# Tuning a minibinder against an ankyrin repeat protein

The surface covered by this binder was a patch of short helices and adjoining loops, where leucine, valine and proline lay among glycines and glutamates. It belonged to an ankyrin repeat domain-containing protein from Erysipelotrichaceae. The binder was a 65-residue miniprotein with two helices.

Target sequence: MKDTLLAKELLNGVWDVDHAAVKRALTYGADANWIFNGYPILVHAVYTRDLEMVELLISHGASQVGEALGFALESGLGEMVEPLAYQGIVPKAIKVDERFGPHPERFSLPKHTLQSMQA

Starting binder sequence: MSKKSKYDSSDEEVLKQIKIALEYYIFFSKAAAKSEDKEFALRKLRNMLKAVIEYLELVEEEKKQ

Backbone model:
């Protein structure tokens, strides 16, 4: 129950590029390694192209950097390569977890956020 | 006022990262050969080359300071 609320705050904060909200969620116990819709939260941050958010998550324990680098390469996000590769990490393909991540896998990405990023 | 990139990658580190990225490209291209959606797989491969080029361009700009 608490983790469900924190997961919503973490995911929404990343997609809204709200650094303060994400930092608060992490401080209250959100896990920087949680998986949403088959993607680690760090990958969601890479998708938004916000380098500060990526660094914030890594500094709070996000360790799926290889998956984030693989995603950046697969998505043509060259601006995200150097900060991820700096750690000497080998890129990894994201394999869709058939269980769809931790228990907040039911949270959808905000539709209006996805549409604005596609437009 | 900082002239240096936060990451300050040397030429040797950049070459190493290019090698790693191209190895990932080759790995993905083998998986793409089995893909039922060849158009999507080809788009992903193009994206990877775009990412490598952009990475090189960004690193080159950082060194011109």
């Amino acid at each position: 129950m608490k983790d469900t609320l924190l997961a919503k705050e973490l995911l929404n904060g990343v997609w809204d590029v709200d650094h303060a909200a994400v930092k608060r969620a992490l401080t209250y116990g959100a896990d920087a390694n949680w998986i949403f819709n088959g993607y680690p939260i760090l990958v969601h941050a890479v998708y938004t192209r916000d380098l500060e958010m990526v660094e914030l998550l890594i500094s709070h324990g996000a360790s799926q950097v290889g998956e984030a680098l693989g995603f950046a390469l697969e998505s043509g996000l060259g601006e995200m390569v150097e900060p991820l590769a700096y750690q000497g990490i080998v890129p990894k393909a994201i394999k869709v977890d058939e269980r769809f991540g931790p228990h907040p896998e039911r949270f959808s990405l905000p539709k209006h956020t996805l549409q604005s990023m596609q437009a | 006022m900082s002239k240096k990139s936060k990451y300050d990658s040397s030429d040797e580190e950049v070459l190493k990262q290019i090698k790693i990225a191209l190895e990932y490209y080759i790995f993905f291209s083998k998986a793409a050969a089995k893909s039922e959606d060849k158009e999507f797989a080809l788009r992903k491969l193009r994206n990877m080359l775009k990412a490598v080029i952009e990475y090189l361009e960004l690193v080159e700009e950082e060194k011109k300071q």

All structures and binding effects here were computed, and none was measured in an experiment. Each step changed the reference, meaning the best binder so far. Changed residues always belong to the binder, and the residues they touched belong to the target.

## Step 1: Positions 32, 34 and 48

Alanine 32 was changed to glutamate, lysine 34 to aspartate and methionine 48 to isoleucine. Only Met48 had steady contacts, resting against Leu73 and Glu74 with a backbone-to-backbone hydrogen bond to Leu73. Predicted affinity was far lower. The binder could not be placed confidently, and no single change could be blamed.

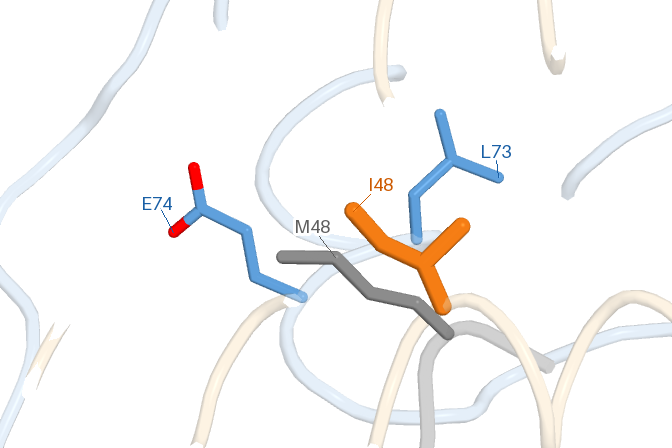
Methionine 48 to isoleucine beside Leu73 and Glu74, with the old side chain gray, the new one orange and target residues blue. Dashes in these pictures mark polar contacts in a single prediction; the text counts only contacts that most of the models share.

## Step 2: Positions 9, 24 and 28

This step changed serine 9 to arginine, tyrosine 24 to arginine and phenylalanine 28 to valine. Ser9 had hydrogen-bonded to Glu82, and Phe28 had touched Glu74. Tyr24 had covered Gly70, Leu73, Glu74, Pro91 and Lys92, hydrogen-bonding to Glu74.

The set was computed to be unfavorable. Arg9 and Arg24 formed salt bridges with Glu82 and Glu74 respectively, but Arg24 lost Gly70, Val28 only grazed Glu74, and the binder's Asn47 lost some packing. The new charge pairs apparently could not offset the looser fit.

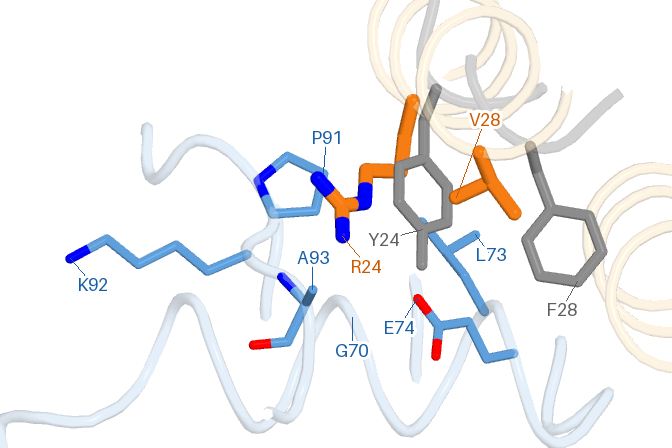
Tyrosine 24 to arginine and phenylalanine 28 to valine, near the target's Leu73, Glu74 and Pro91.

## Step 3: Position 48

Methionine 48 to isoleucine was tried alone, at the contact with Leu73 and Glu74. The variant was far more likely to bind, by the model, and became the reference. Ile48 kept the packing and backbone bond with Leu73 but left Glu74, so the contacts did not explain the gain. A less flexible side chain may have helped. The loss in step 1 now pointed to one or both acidic changes.

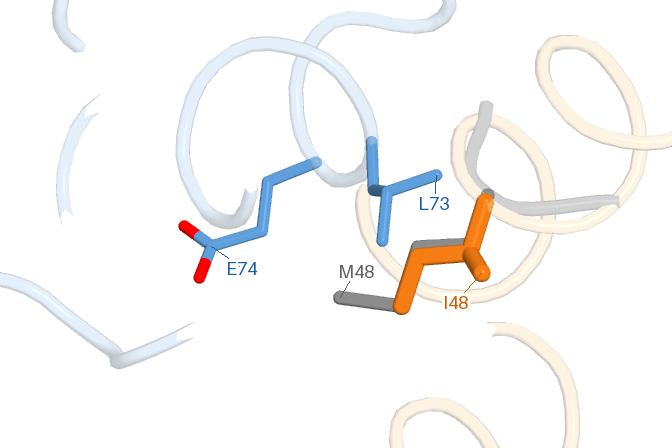
Methionine 48 to isoleucine, with the target's Leu73 and Glu74.

## Step 4: Positions 44, 50 and 54

Lysine 44 went to tryptophan, lysine 50 to tyrosine and glutamate 54 to arginine. Lys44 had touched Glu74 and hydrogen-bonded to the Ala119 backbone, Lys50 had grazed Gly76, and Glu54 had hydrogen-bonded to the Gly78 backbone. The changes were expected to reduce affinity greatly. No reliable arrangement emerged, perhaps because of added bulk or disrupted backbone bonds.

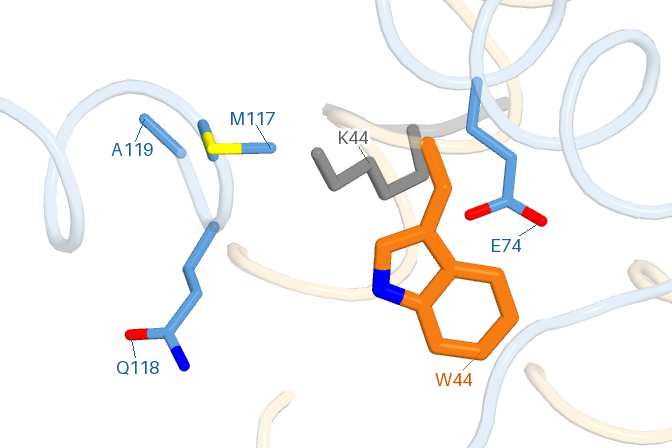
Lysine 44 to tryptophan, overlaid on the earlier pose near the target's Glu74 and Ala119.

## Step 5: Positions 17, 24 and 55

The changes were glutamine 17 to methionine, tyrosine 24 to arginine and tyrosine 55 to valine. Gln17 had touched Ala85, Tyr24 the patch around Leu73 and Pro91, and Tyr55 both Val81 and Glu82. By the model, binding was much less likely. The binder's position was uncertain, plausibly because two interface rings were removed together.

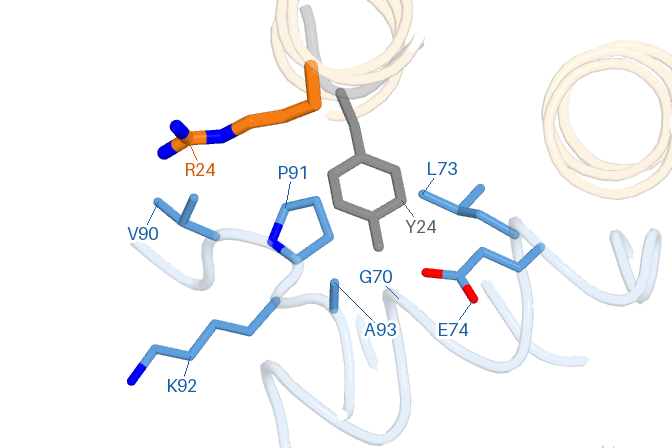
Tyrosine 24 to arginine, superimposed on the earlier pose by the target's Leu73, Glu74 and Pro91.

## Step 6: Positions 24, 40 and 62

Tyrosine 24 was changed to glutamate, phenylalanine 40 to tyrosine and glutamate 62 to threonine. Tyr24 had hydrogen-bonded to Glu74 and the Ala93 backbone, Phe40 had brushed Gln118 and Ala119, and Glu62 had sat near the like-charged Glu82. The combination was computed to be strongly unfavorable and gave no dependable pose. Replacing a ring with a negative charge beside Glu74 was a possible cause.

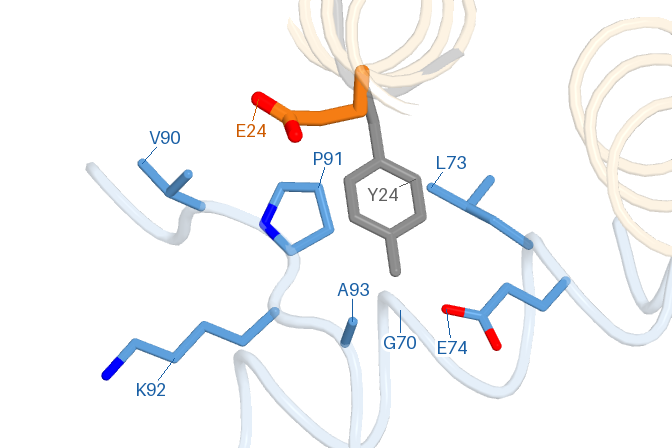
Tyrosine 24 to glutamate, laid over the earlier pose near the target's Glu74, Pro91 and Ala93.

## Step 7: Position 55

Tyrosine 55, which lay against Val81 and Glu82, was changed to threonine. Predicted affinity was much lower, and the binder had no clear placement. Threonine probably could not replace the ring's packing, and its branching next to the backbone tends to suit helices poorly.

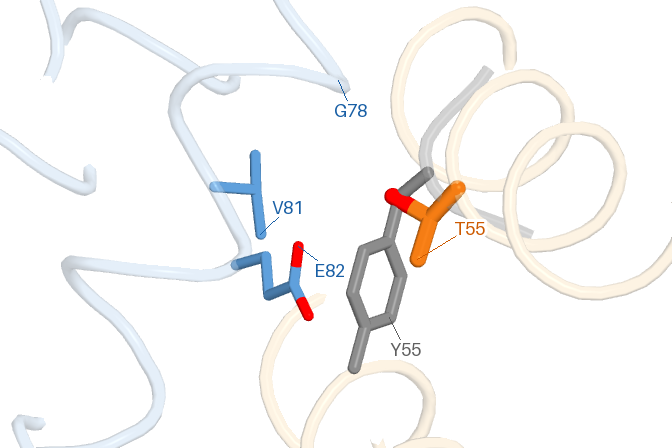
Tyrosine 55 to threonine, with the target's Gly78, Val81 and Glu82.

## Step 8: Positions 13, 17 and 28

Glutamate 13 went to serine, glutamine 17 to isoleucine and phenylalanine 28 to isoleucine. Glu13 had no steady partner, while Gln17 had touched Ala85 and Phe28 had touched Glu74. The trio was expected to enhance affinity and was carried forward in the new reference.

Ile17 leaned on Glu82, Ile28 only skimmed Glu74, and Ser13 made no steady contact. The binder's Lys6, Tyr7 and Ser9 lost polar bonds, so the contacts offered no clear explanation. Less negative charge near an acidic surface, or more hydrophobicity at position 17, may have contributed.

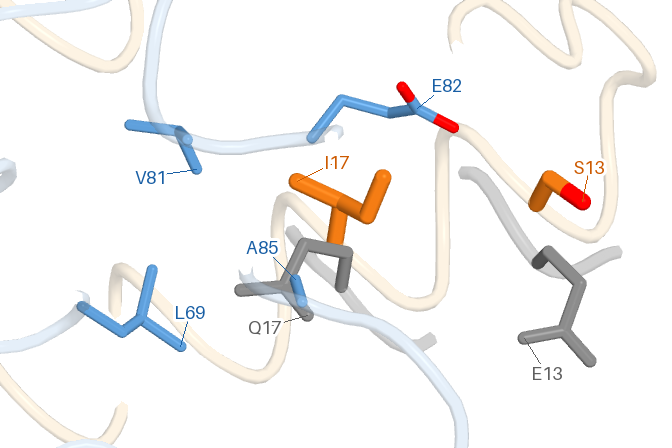
Glutamine 17 to isoleucine and glutamate 13 to serine, with the target's Val81, Glu82 and Ala85.

## Step 9: Positions 28, 44 and 54

This variant changed isoleucine 28 to arginine, lysine 44 to asparagine and glutamate 54 to tryptophan. Ile28 had skimmed Glu74, Lys44 had rested on it, and Glu54 had hydrogen-bonded to the Gly78 backbone. By the model, it was far less likely to bind. No trustworthy pose was found. As in step 4, replacing Glu54 was a suspect, but Lys44 changed both times too.

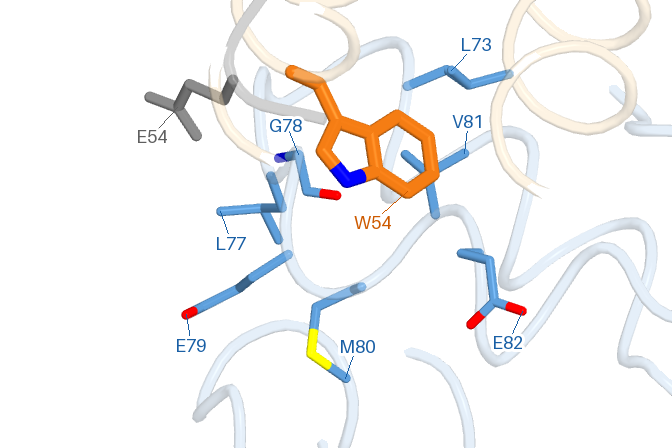
Glutamate 54 to tryptophan, overlaid on the earlier pose near the target's Leu77, Gly78 and Glu79.

## Step 10: Position 40

Phenylalanine 40, in contact with Arg99, was changed to leucine. Predicted affinity was about the same, and the reference stood. Leu40 had no steady contact, while the binder's Lys44 gained a salt bridge with Glu74. The Arg99 contact seemed either minor or compensated.

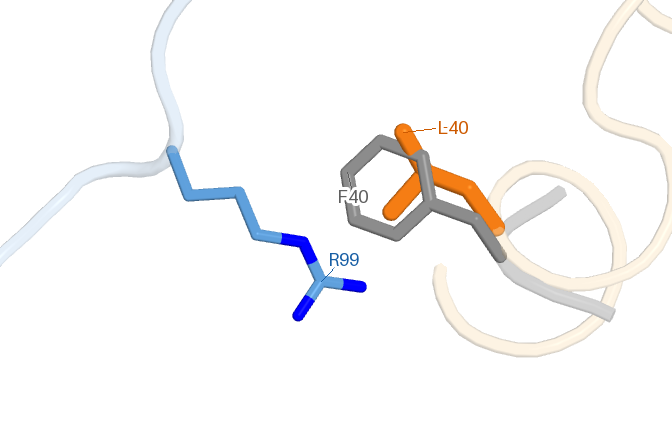
Phenylalanine 40 to leucine, with the target's Arg99.

## Step 11: Position 47

Asparagine 47 was changed to tyrosine. It had nestled against Glu74, Ser75 and Gly76 and hydrogen-bonded to the Glu74 backbone. The change was computed to be highly unfavorable. Tyr47 still touched Glu74 and Ser75 but lost Gly76 and the hydrogen bond, suggesting that the small amide suited this helix end.

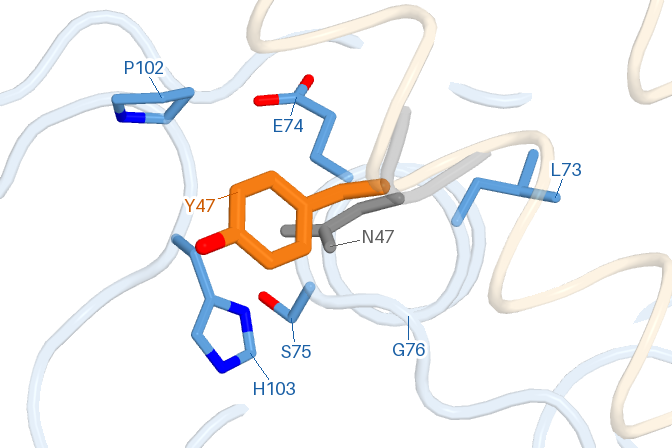
Asparagine 47 to tyrosine, beside the target's Glu74, Ser75 and Gly76.

## Step 12: Position 55

Tyrosine 55, now resting on Glu82 alone, went to serine. This was expected to reduce affinity. Ser55 touched Gly78 and Val81, and the binder's Lys16 reached Ala85, apparently without making up for the ring. The penalty was milder than threonine's, possibly because serine is unbranched, though the references differed.

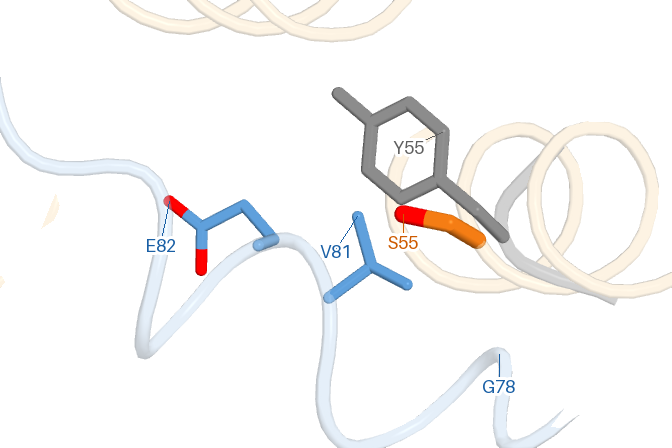
Tyrosine 55 to serine, near the target's Gly78, Val81 and Glu82.

## Step 13: Positions 17, 37 and 55

The changes were isoleucine 17 to phenylalanine, aspartate 37 to asparagine and tyrosine 55 to phenylalanine. Ile17 and Tyr55 had touched Glu82, and Asp37 had brushed Arg99. The variant was about as likely to bind, by the model, and was not kept.

Phe17 met Leu69, Val81 and Ala85, while Phe55 met Val81, Glu82, Ala85 and Tyr86. The wider packing may have been offset by the binder's Glu62 approaching Glu82. The hydroxyl of Tyr55 appeared dispensable in this combination.

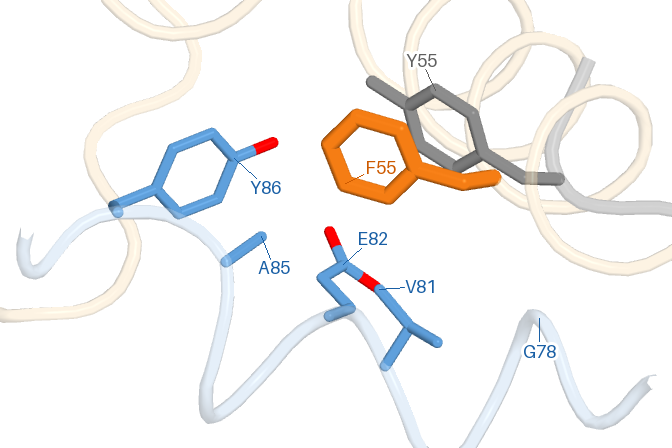
Tyrosine 55 to phenylalanine, with the target's Val81, Glu82, Ala85 and Tyr86.

## Step 14: Position 51

Alanine 51, which touched Leu73 and Gly76, was changed to histidine. Predicted affinity was far lower. The complex could not be modelled with confidence, probably because the ring had no room where the helix ran close to the target.

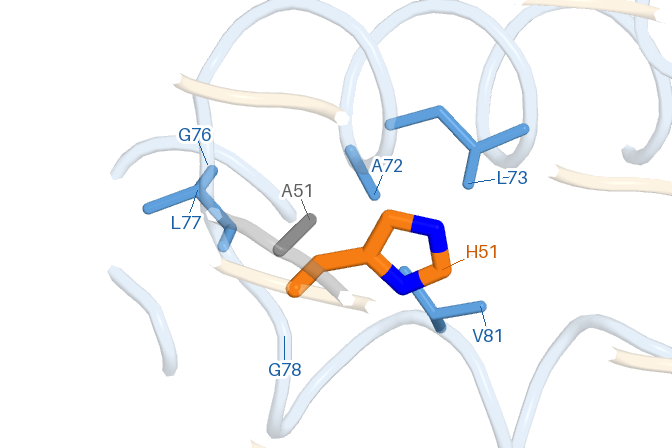
Alanine 51 to histidine, by the target's Leu73, Gly76 and Gly78.

## Step 15: Positions 17, 40 and 51

Isoleucine 17 went to threonine, phenylalanine 40 to methionine and alanine 51 to glycine. Ile17 had contacted Glu82, Phe40 had met Arg99, and Ala51 had touched Leu73 and Gly76. Together they were computed to be very unfavorable. Thr17 lay against Val81 and Glu82, but Met40 scarcely reached Arg99 and Gly51 only grazed Gly76 and Gly78. Glycine may have left a gap and loosened the helix, although it was not tested alone.

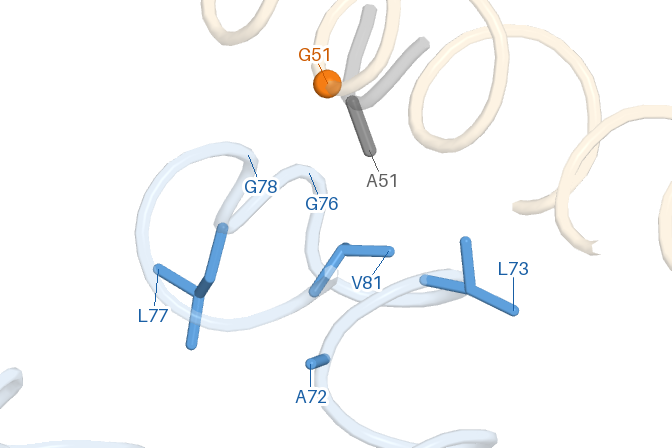
Alanine 51 to glycine, with the target's Leu73, Gly76 and Gly78.

## Step 16: Position 47

Asparagine 47, the hydrogen-bond partner of the Glu74 backbone, was changed to tryptophan. Binding was less likely, by the model. Like tyrosine, Trp47 kept Glu74 and Ser75 but lost the bond and Gly76. The larger ring cost less, so size alone was an unlikely explanation. A new contact between the binder's Ile48 and Glu74 may have softened the loss.

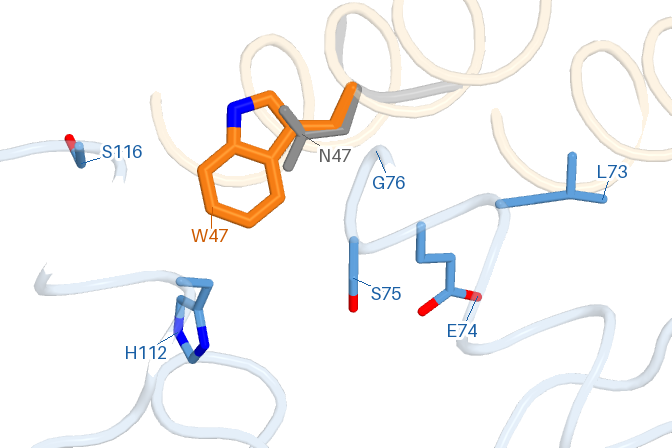
Asparagine 47 to tryptophan near the target's Glu74, Ser75 and Gly76, with the old binder laid onto the new pose.

## Step 17: Positions 17, 27 and 50

Isoleucine 17 was changed to aspartate, phenylalanine 27 to glutamine and lysine 50 to aspartate. Ile17 had leaned on Glu82, while Phe27 and Lys50 had brushed Ala93 and Gly76 respectively. The set was expected to reduce affinity. Asp17 only grazed Ala85, the other two had no steady contact, and the binder's Glu62 neared Glu82. Added negative charge was probably unwelcome on this acidic surface.

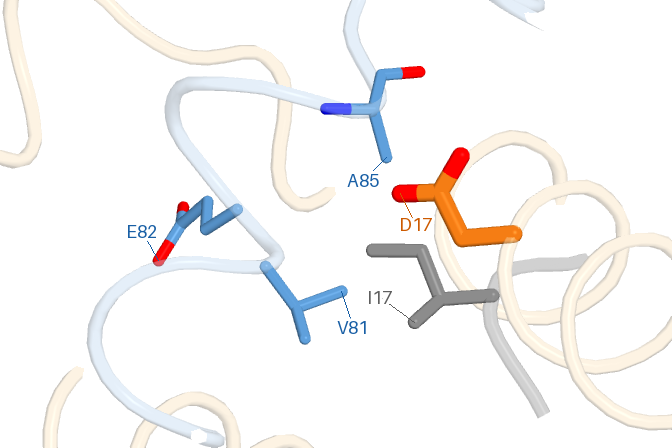
Isoleucine 17 to aspartate, near the target's Val81, Glu82 and Ala85.

## The best design

The reference from step 8 ranked best, with far higher predicted affinity than the start and a confidently modelled interface. It carried glutamate 13 to serine, glutamine 17 to isoleucine, phenylalanine 28 to isoleucine and methionine 48 to isoleucine.

Final binder sequence: MSKKSKYDSSDESVLKIIKIALEYYIFISKAAAKSEDKEFALRKLRNILKAVIEYLELVEEEKKQ

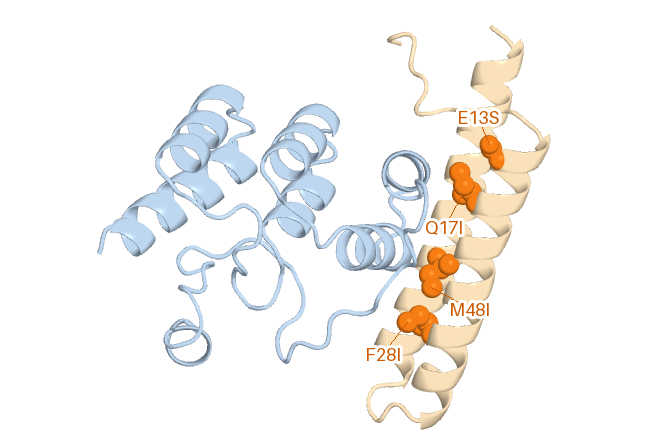
The whole final complex, with the target pale blue, the binder pale orange and side chains that differ from the start as orange spheres.

## What this target wants from a binder

The predictions favored a close fit around the target's Leu73 to Gly78. Single changes supported isoleucine at binder position 48 against Leu73, a small alanine at 51, and asparagine at 47 to bond with the Glu74 backbone. They also supported an aromatic ring at 55, beside Glu82.

Evidence from combined changes was less direct. It favored tyrosine at 24 across Leu73 and Pro91, a hydrophobic residue at 17, lysine at 44, and glutamate at 54 to meet the Gly78 backbone. Position 40 tolerated leucine.

The predictions argued against rings at 47 or 51, small replacements at 55 and, more tentatively, glycine at 51, charges at 24 and extra acidic residues. New salt bridges or wider contacts did not by themselves ensure higher predicted affinity.